# Mutating a nanobody against an HxlR-family regulator

The target was an HxlR-family DNA-binding transcriptional regulator from Verrucomicrobiota, possibly just one domain of it.

Target sequence: MKRAVGEKEGAKGASGRRSPCPVACSLDLMGDRWTLLVVRDLMMGAERFKEITASPEGIPTNILSDRLGRLLESGVVVQVAAADGSRHPAYRLTEKGRELIPVLGAMRDWGLKWEEGTRVMAGREG

Starting nanobody: QVQLQESGGGLVQPGGSLRLSCAASGTTLGESFFGWYRQAPGKERELVASINGPDHIDYAESVEGRFTISRDNVKNTLYLQMNSLKPEDTAMYYCRDFFNDSWGQGTQVTVSS

This is the structural model for those sequences.
């Protein structure tokens, strides 16, 4: 009668991920309440750790450190540190990271339409 | 709907200058992330300069010091000033609004004697 709903093919084990769905794979990187806000802040001109912690959502420093590490490892963000070690690191979106900007735009449009009380804030997206 | 119209391309000798313009409608330059891309024959499209809300500007290493991105929020127009042009800068140049994932039709820049 029915076949195990288990496996079709793609025995998902092919990648070590929970599934090959690109939405699911993207969420494995950015599916928390903080990661896309870090991308938003970099998009809007923040470049230093302290600037990102100043955003109104109040990201805790340990979480920000962890999320920047994941973004660096995945190639979404690059660290542009001065050659002399006394300079502080700056962070920038890579080409891969800039391709998340349209995703943020879609989320903004959806939020403006469906989430009451939201608005576009000058210089920063809430 | 967003519309982006580039202009200002042309034929120029090495060492010359051009200023590209991108007139935008349906979007606001001061509130979005914009950039200039180029695509040379046989190559992939590449970002050469970008600008965002509080004037955070980035340049590709190959154009830094020679190109300047800017905008006029009153005219809602993005600019790319290109100085000290080299044959390697020959390409179709496009402007892009990242938030709306929109592109212009492009303007050709050709640097040759």
């Amino acid at each position: 009668m029915k076949r195990a709903v288990g496996e079709k093919e793609g025995a998902k084990g092919a990648s070590g991920r929970r599934s090959p769905c690109p939405v699911a794979c993207s969420l494995d990187l950015m599916g928390d309440r903080w990661t896309l806000l870090v991308v938003r802040d970099l998009m809007m001109g923040a470049e230093r750790f302290k600037e990102i912690t100043a955003s109104p959502e109040g990201i805790p420093t340990n979480i920000l450190s962890d999320r920047l590490g994941r973004l660096l490892e995945s190639g979404v963000v690059v660290q542009v540190a001065a050659a002399d070690g006394s300079r502080h690191p700056a962070y920038r979106l890579t080409e891969k990271g800039r391709e998340l900007i349209p995703v943020l735009g879609a989320m903004r449009d959806w939020g403006l339409k469906w989430e009451e009380g939201t608005r576009v804030m000058a210089g920063r997206e809430g | 709907q967003v519309q982006l119209q580039e202009s200002g391309g042309g034929l120029v000798q090495p060492g010359g200058s051009l200023r590209l313009s991108c007139a935008a409608s349906g979007t606001t330059l001061g509130e979005s992330f914009f950039g200039w891309y180029r695509q040379a024959p046989g190559k992939e499209r590449e970002l050469v300069a970008s600008i965002n809300g509080p004037d955070h500007i980035d340049y590709a290493e190959s154009v830094e010091g020679r190109f300047t991105i800017s905008r006029d929020n009153v005219k809602n127009t993005l600019y790319l000033q290109m100085n000290s042009l080299k044959p390697e800068d020959t390409a179709m140049y496009y402007c892009r609004d990242f938030f709306n994932d929109s592109w212009g039709q492009g303007t050709q820049v050709t640097v040759s004697s």

Numbering runs sequentially along each chain, with no antibody scheme. The site spanned one target helix carrying M43 and M44, another running from R98 through G105, and the nearby loop residue G45 and strand residue R92. All structures and binding changes here were computed, and none was measured in the lab.

## Step 1: N52R, R96Y and F98S

The binder's N52, in CDR2, hydrogen-bonded to the backbone of target M43. In CDR3, R96 formed a salt bridge with target E99, and F98 lay against target R98 and I101. The predicted consequence of these three mutations was greatly weakened binding. No reliable pose emerged, and with three contacts disturbed at once, none could take the blame alone.

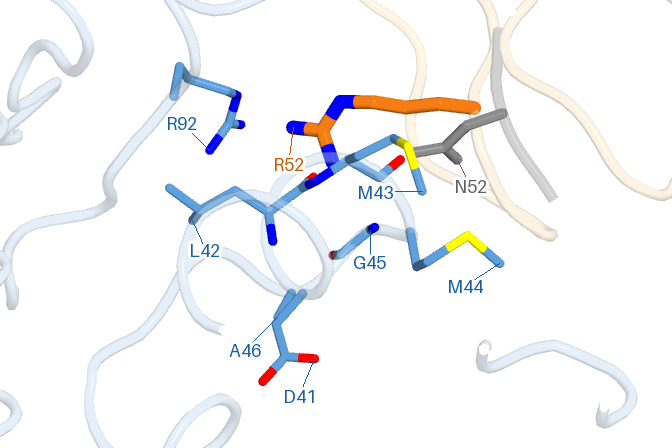
N52R laid onto the earlier pose near target M43 and G45, with the old side chain gray, the new one orange and target residues blue. Here and below, any dashes link polar atoms that lie close in one sampled model; a bond that most other predictions lack is treated as absent in the text.

## Step 2: F99W

The binder's F99, in CDR3, rested on target M43, I101, L104 and G105. Variant F99W came out as affinity-preserving in the prediction, and the running best stood. Tryptophan kept those contacts and reached target R108, so this largely hydrophobic patch apparently accepted a bigger ring without rewarding it.

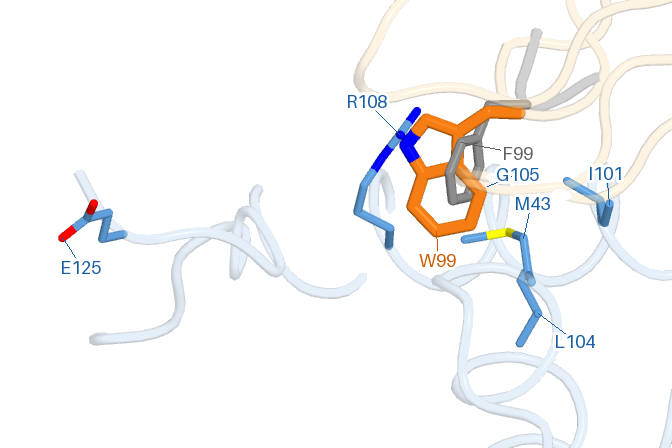
F99W with target M43, I101, L104, G105 and R108.

## Step 3: F99D and D101E

These mutations replaced that same phenylalanine and the binder's D101, which touched target P102. Against the running best, the variant was predicted to bind far more weakly. It had no dependable pose. Burying a carboxylate on a hydrophobic patch was probably costly, though D101E may have contributed.

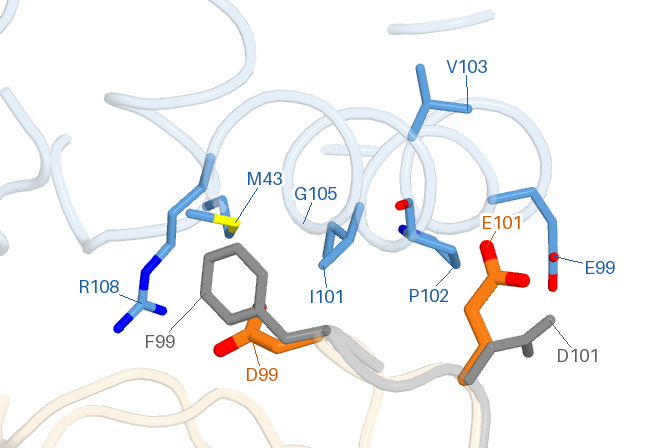
F99D and D101E laid onto the earlier pose near target M43, I101 and P102.

## Step 4: F33W, F98I and D101W

The binder's F33, in CDR1, contacted target M43, R98 and I101, sharing the last two with binder F98, while binder D101 met target P102. The way I saw it, this trio was a large predicted loss for binding. The complex could not be placed with confidence. Two added tryptophans may have crowded the interface, or the lost ring at 98 may have mattered more.

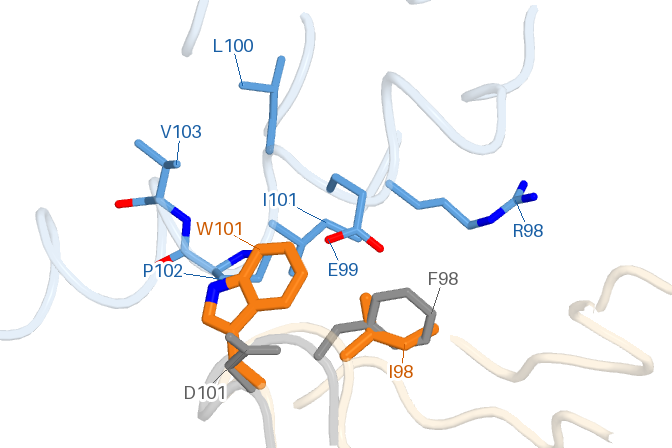
D101W and F98I laid onto the earlier pose near target R98, I101 and P102.

## Step 5: E31W and F98L

The binder's E31, in CDR1, had no steady target contact, whereas its F98 sat on target R98 and I101. With both mutations, the binder was expected to hold the target much less strongly. No trustworthy pose was found. Leucine may have been a poor substitute for a flat ring, but the tryptophan confounded that reading.

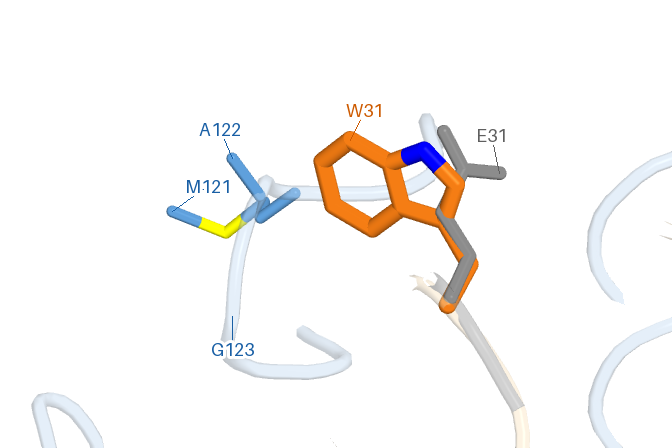
E31W laid onto the earlier pose near target M121, A122 and G123.

## Step 6: F98S

Here the binder's F98, the partner of target R98 and I101, changed alone. The computed consequence was weakened binding. The pose was again uncertain, but the loss now belonged to one mutation. A phenyl ring can cover both an isoleucine and the long arm of an arginine, and serine was presumably too small and polar to do so.

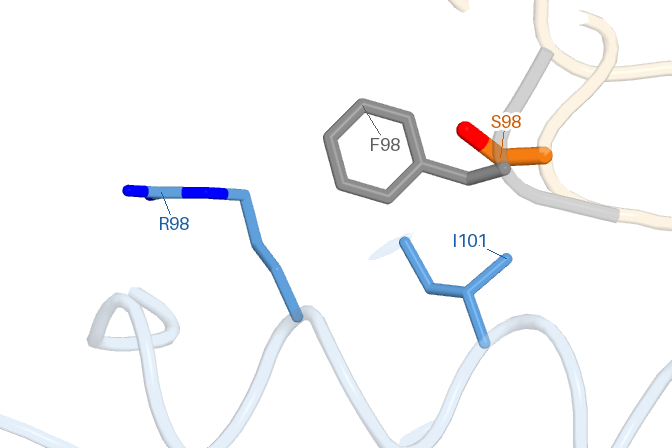
F98S with target R98 and I101.

## Step 7: R96K and F98H

The binder's R96, paired with target E99, became lysine, and its F98, on target R98 and I101, became histidine. The prediction marked this variant as strongly affinity-lowering. It yielded no convincing pose. Keeping a positive charge and a ring was not enough, perhaps because lysine has a shorter reach or because histidine is more polar.

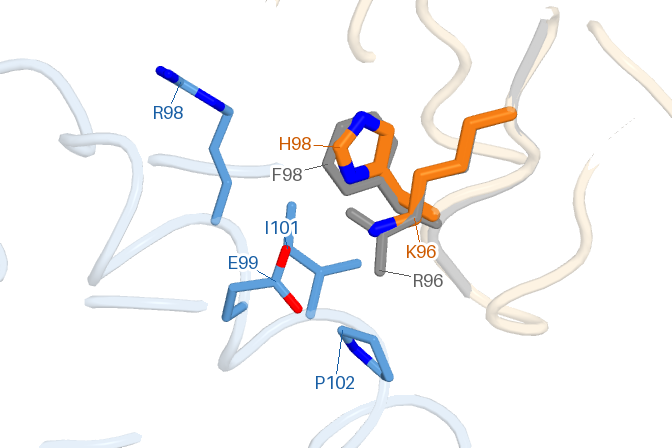
F98H and R96K laid onto the earlier pose near target R98, E99 and I101.

## Step 8: F33Y and H56R

The binder's F33 lay on target M43, R98 and I101. Its H56, in CDR2, touched target G45 and R92 and hydrogen-bonded to the latter. Compared with the running best, this variant was predicted to bind tighter, and it took over that role.

Y33 kept the same partners. R56 still touched target G45 and R92, and gained a hydrogen bond to the G45 backbone and a salt bridge with target E47. That pairing plausibly outweighed having a like charge near R92, although neither mutation was tested alone.

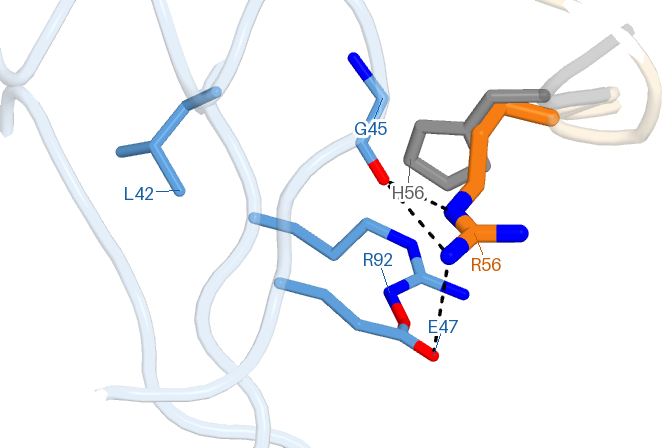
H56R with target G45, E47 and R92.

## Step 9: Y33S, N52H and R56Y

These mutations changed the binder's ring on target M43, R98 and I101, its hydrogen-bonding partner for the M43 backbone, and its arginine facing target E47. I read the result as a heavy loss in predicted binding. No pose was credible, likely because packing and polar contacts were given up together.

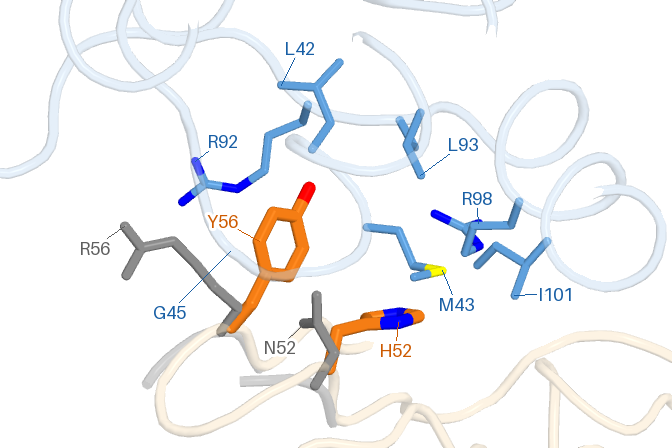
R56Y and N52H laid onto the earlier pose near target M43, G45 and R92.

## Step 10: D58F

The binder's D58, in CDR2, had begun in a salt bridge with target R92 but only grazed it in the running best. Given D58F, the binder was expected to bind less strongly. The phenylalanine leaned on target R98, and binder R56 no longer sat close to R92. Even so, a spot between two target arginines seemed to suit an acid better.

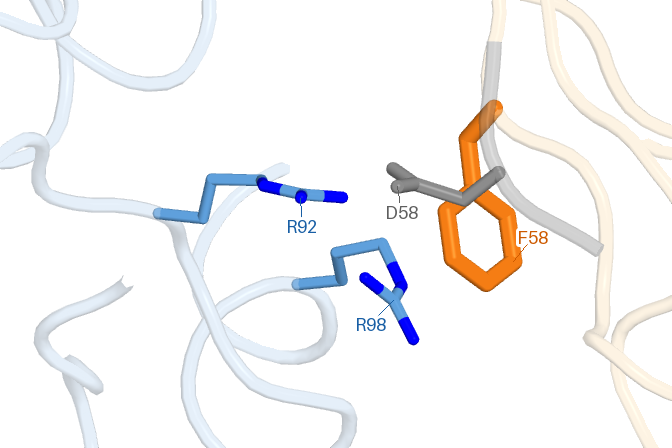
D58F with target R92 and R98.

## Step 11: D101F

The binder's D101, against target P102, was now mutated alone. The predicted consequence was severely weakened binding, with no reliable pose. Rings often stack well on proline, so that contact did not explain the loss. A small polar residue may have been needed to shape CDR3.

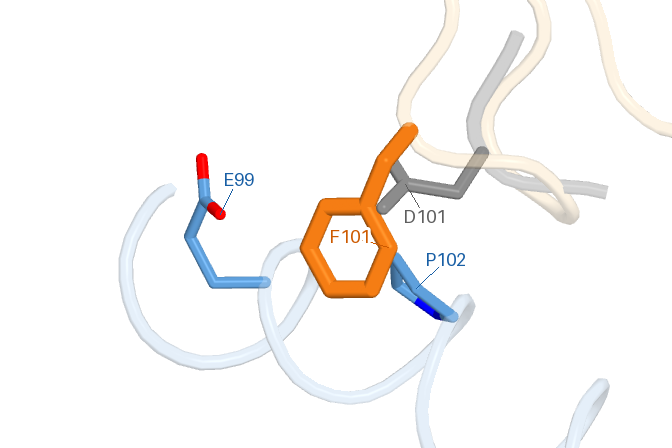
D101F with target E99 and P102.

## Step 12: Y33S and D101E

The binder's Y33 covered target M43, R98 and I101, and its D101 touched target P102. This variant was computed to be sharply affinity-lowering. Its pose was unresolved. Serine probably left hydrophobic surface uncovered, but the longer acid could also have been responsible.

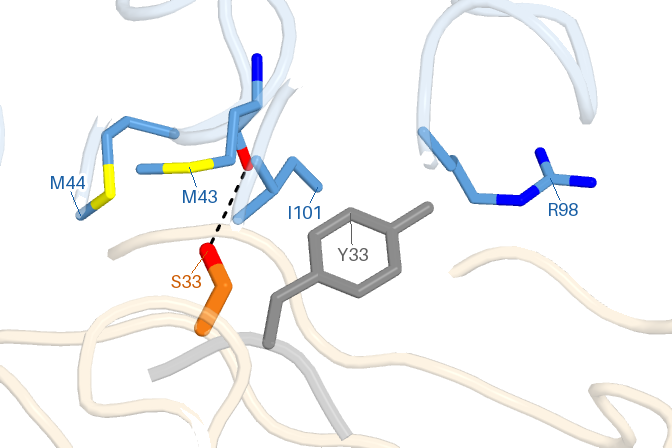
Y33S with target M43, R98 and I101.

## Step 13: F99L

In the running best, the binder's F99 contacted target M43, I101, L104, G105 and R108. Set beside it, the F99L variant was predicted to bind tighter, and it became the new running best. Leucine touched the same residues. Since tryptophan had brought no gain, I inferred that the patch wanted a well-fitting hydrophobe more than bulk or aromaticity.

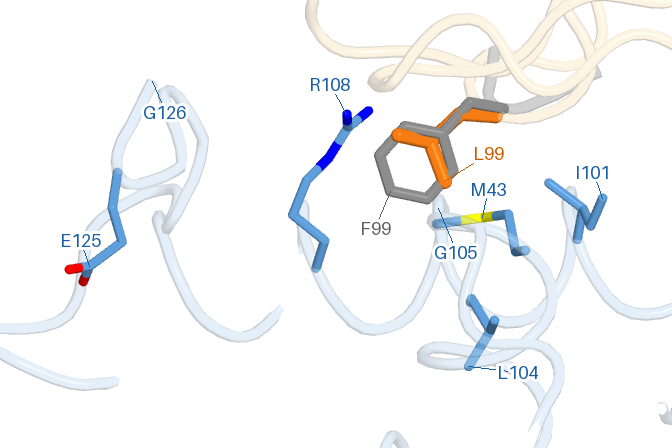
F99L with target M43, I101, L104, G105 and R108.

## Step 14: Y33V

The binder's Y33 still spanned target M43, R98 and I101. As I saw it, Y33V was a non-event for predicted binding, and tyrosine stayed. Valine reached only I101. Binder L47, in the framework, lost target R98, and binder R56 lost its hydrogen bond to target G45. A new salt bridge from binder D58 to target R98 may have compensated.

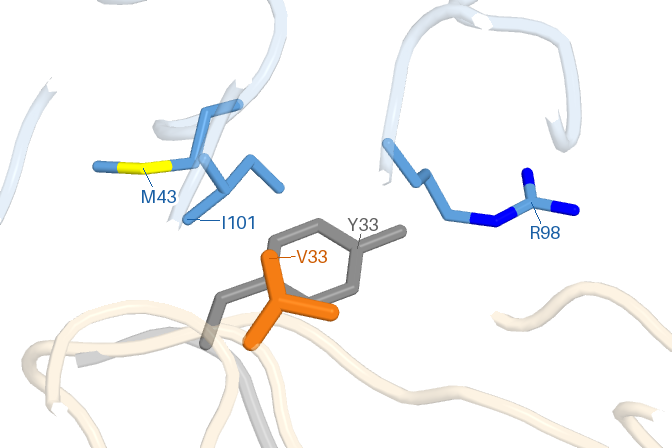
Y33V with target M43, R98 and I101.

## Step 15: Y33I

The same binder tyrosine, on target M43, R98 and I101, was changed to isoleucine. With this mutation, the binder was expected to bind less strongly. I33 kept M43 and R98 but missed I101. As with valine, target R98 left binder L47 and paired with binder D58. Losing I101 might have mattered, but the contacts did not clearly explain why such similar side chains differed.

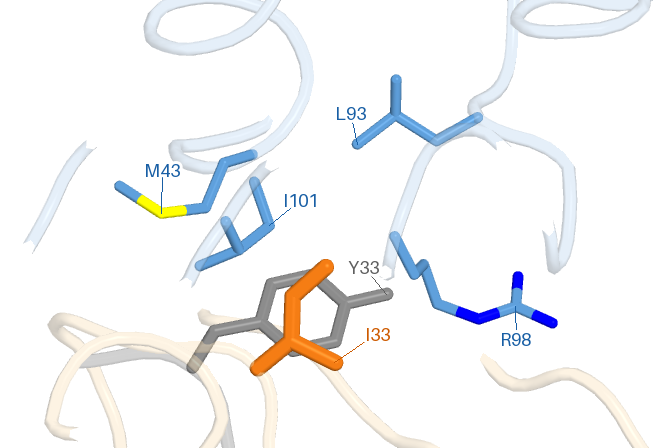
Y33I with target M43, R98 and I101.

## Step 16: P54K and D101N

The binder's P54, in CDR2, rested on target M44, and its D101 on target P102. The modelled consequence was preserved binding, so neither mutation was kept here. K54 touched target G45, N101 stayed on P102, and binder N52 lost its hydrogen bond to target M43. A charge at binder position 101 looked dispensable, at least in this pairing.

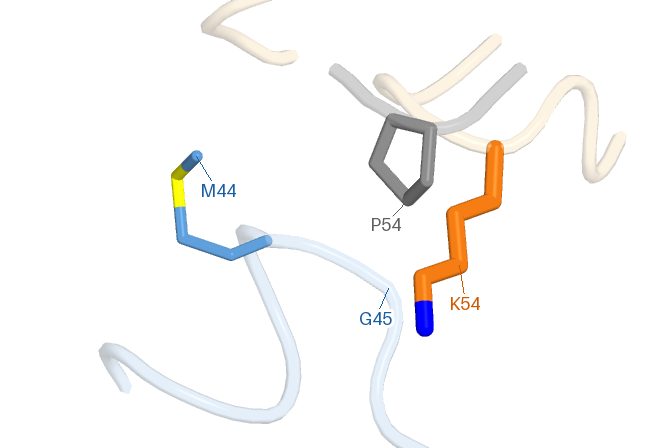
P54K with target M44 and G45.

## Step 17: L29V, P54K and D58E

The binder's L29, in CDR1, had no steady contact, its P54 touched target M44, and its D58 was back in a salt bridge with target R92. The prediction classed this variant as affinity-enhancing, and all three mutations entered the running best.

V29 stayed clear of the target, while E58 bridged both target R92 and R98. Binder G53 and K54 made backbone-to-backbone hydrogen bonds with target M43 and M44 respectively, as the N52 bond disappeared, and K54 also touched target G45. Glutamate's longer reach and the backbone amide freed by removing proline were both plausible contributors, but neither was isolated.

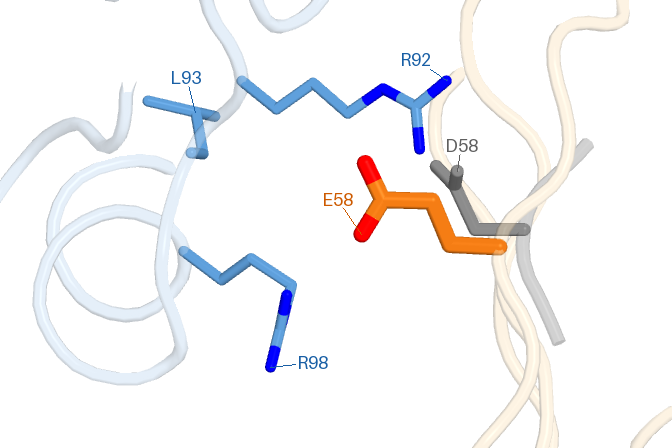
D58E with target R92 and R98.

## Step 18: I57A

The binder's I57, in CDR2, made no steady contact with the target. Relative to the running best, the I57A variant was predicted to bind tighter, and it was kept. Alanine made no steady contact either, so the contacts offered no explanation. It may have helped position its neighbors, R56 and E58.

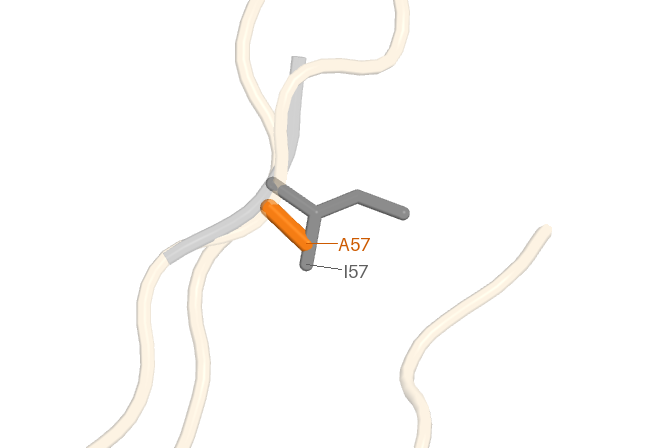
I57A, with no target residue close enough to be drawn.

## What this target wants from a binder

The best design overall came from step 18 and carried L29V, F33Y, P54K, H56R, I57A, D58E and F99L. It was predicted to bind far better than the start, with a confidently modelled interface that also included a hydrogen bond from binder N100 to target R108.

Final nanobody: QVQLQESGGGLVQPGGSLRLSCAASGTTVGESYFGWYRQAPGKERELVASINGKDRAEYAESVEGRFTISRDNVKNTLYLQMNSLKPEDTAMYYCRDFLNDSWGQGTQVTVSS

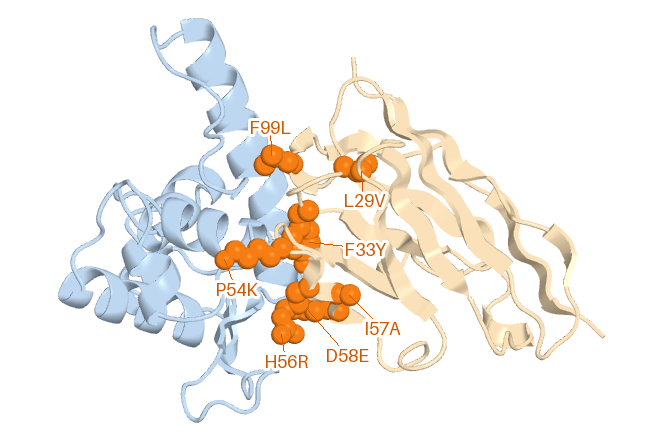
The final complex, with the target pale blue, the binder pale orange and side chains that differ from the start as orange spheres.

The predictions favored hydrophobic cover around target M43 and I101, supplied by binder positions 33, 98 and 99. Phenylalanine at 98 was never replaced without a loss, although only serine was tried alone. Leucine at 99 did better than phenylalanine, which tryptophan had only matched. At 33, tyrosine and valine fared alike and isoleucine did worse.

Around that core, the favored design matched the target's charges: binder R96 with target E99, binder R56 with target E47, and binder E58 with target R92 and R98. Its CDR2 backbone at 53 and 54 bonded to target M43 and M44, and alanine was preferred to isoleucine at 57. Position 101 appeared to suit a small polar residue.

The predictions argued against phenylalanine at binder position 58 or 101 and serine at 98. They also cautioned against serine at 33, aspartate at 99 and glutamate at 101, though these were seen only in combinations.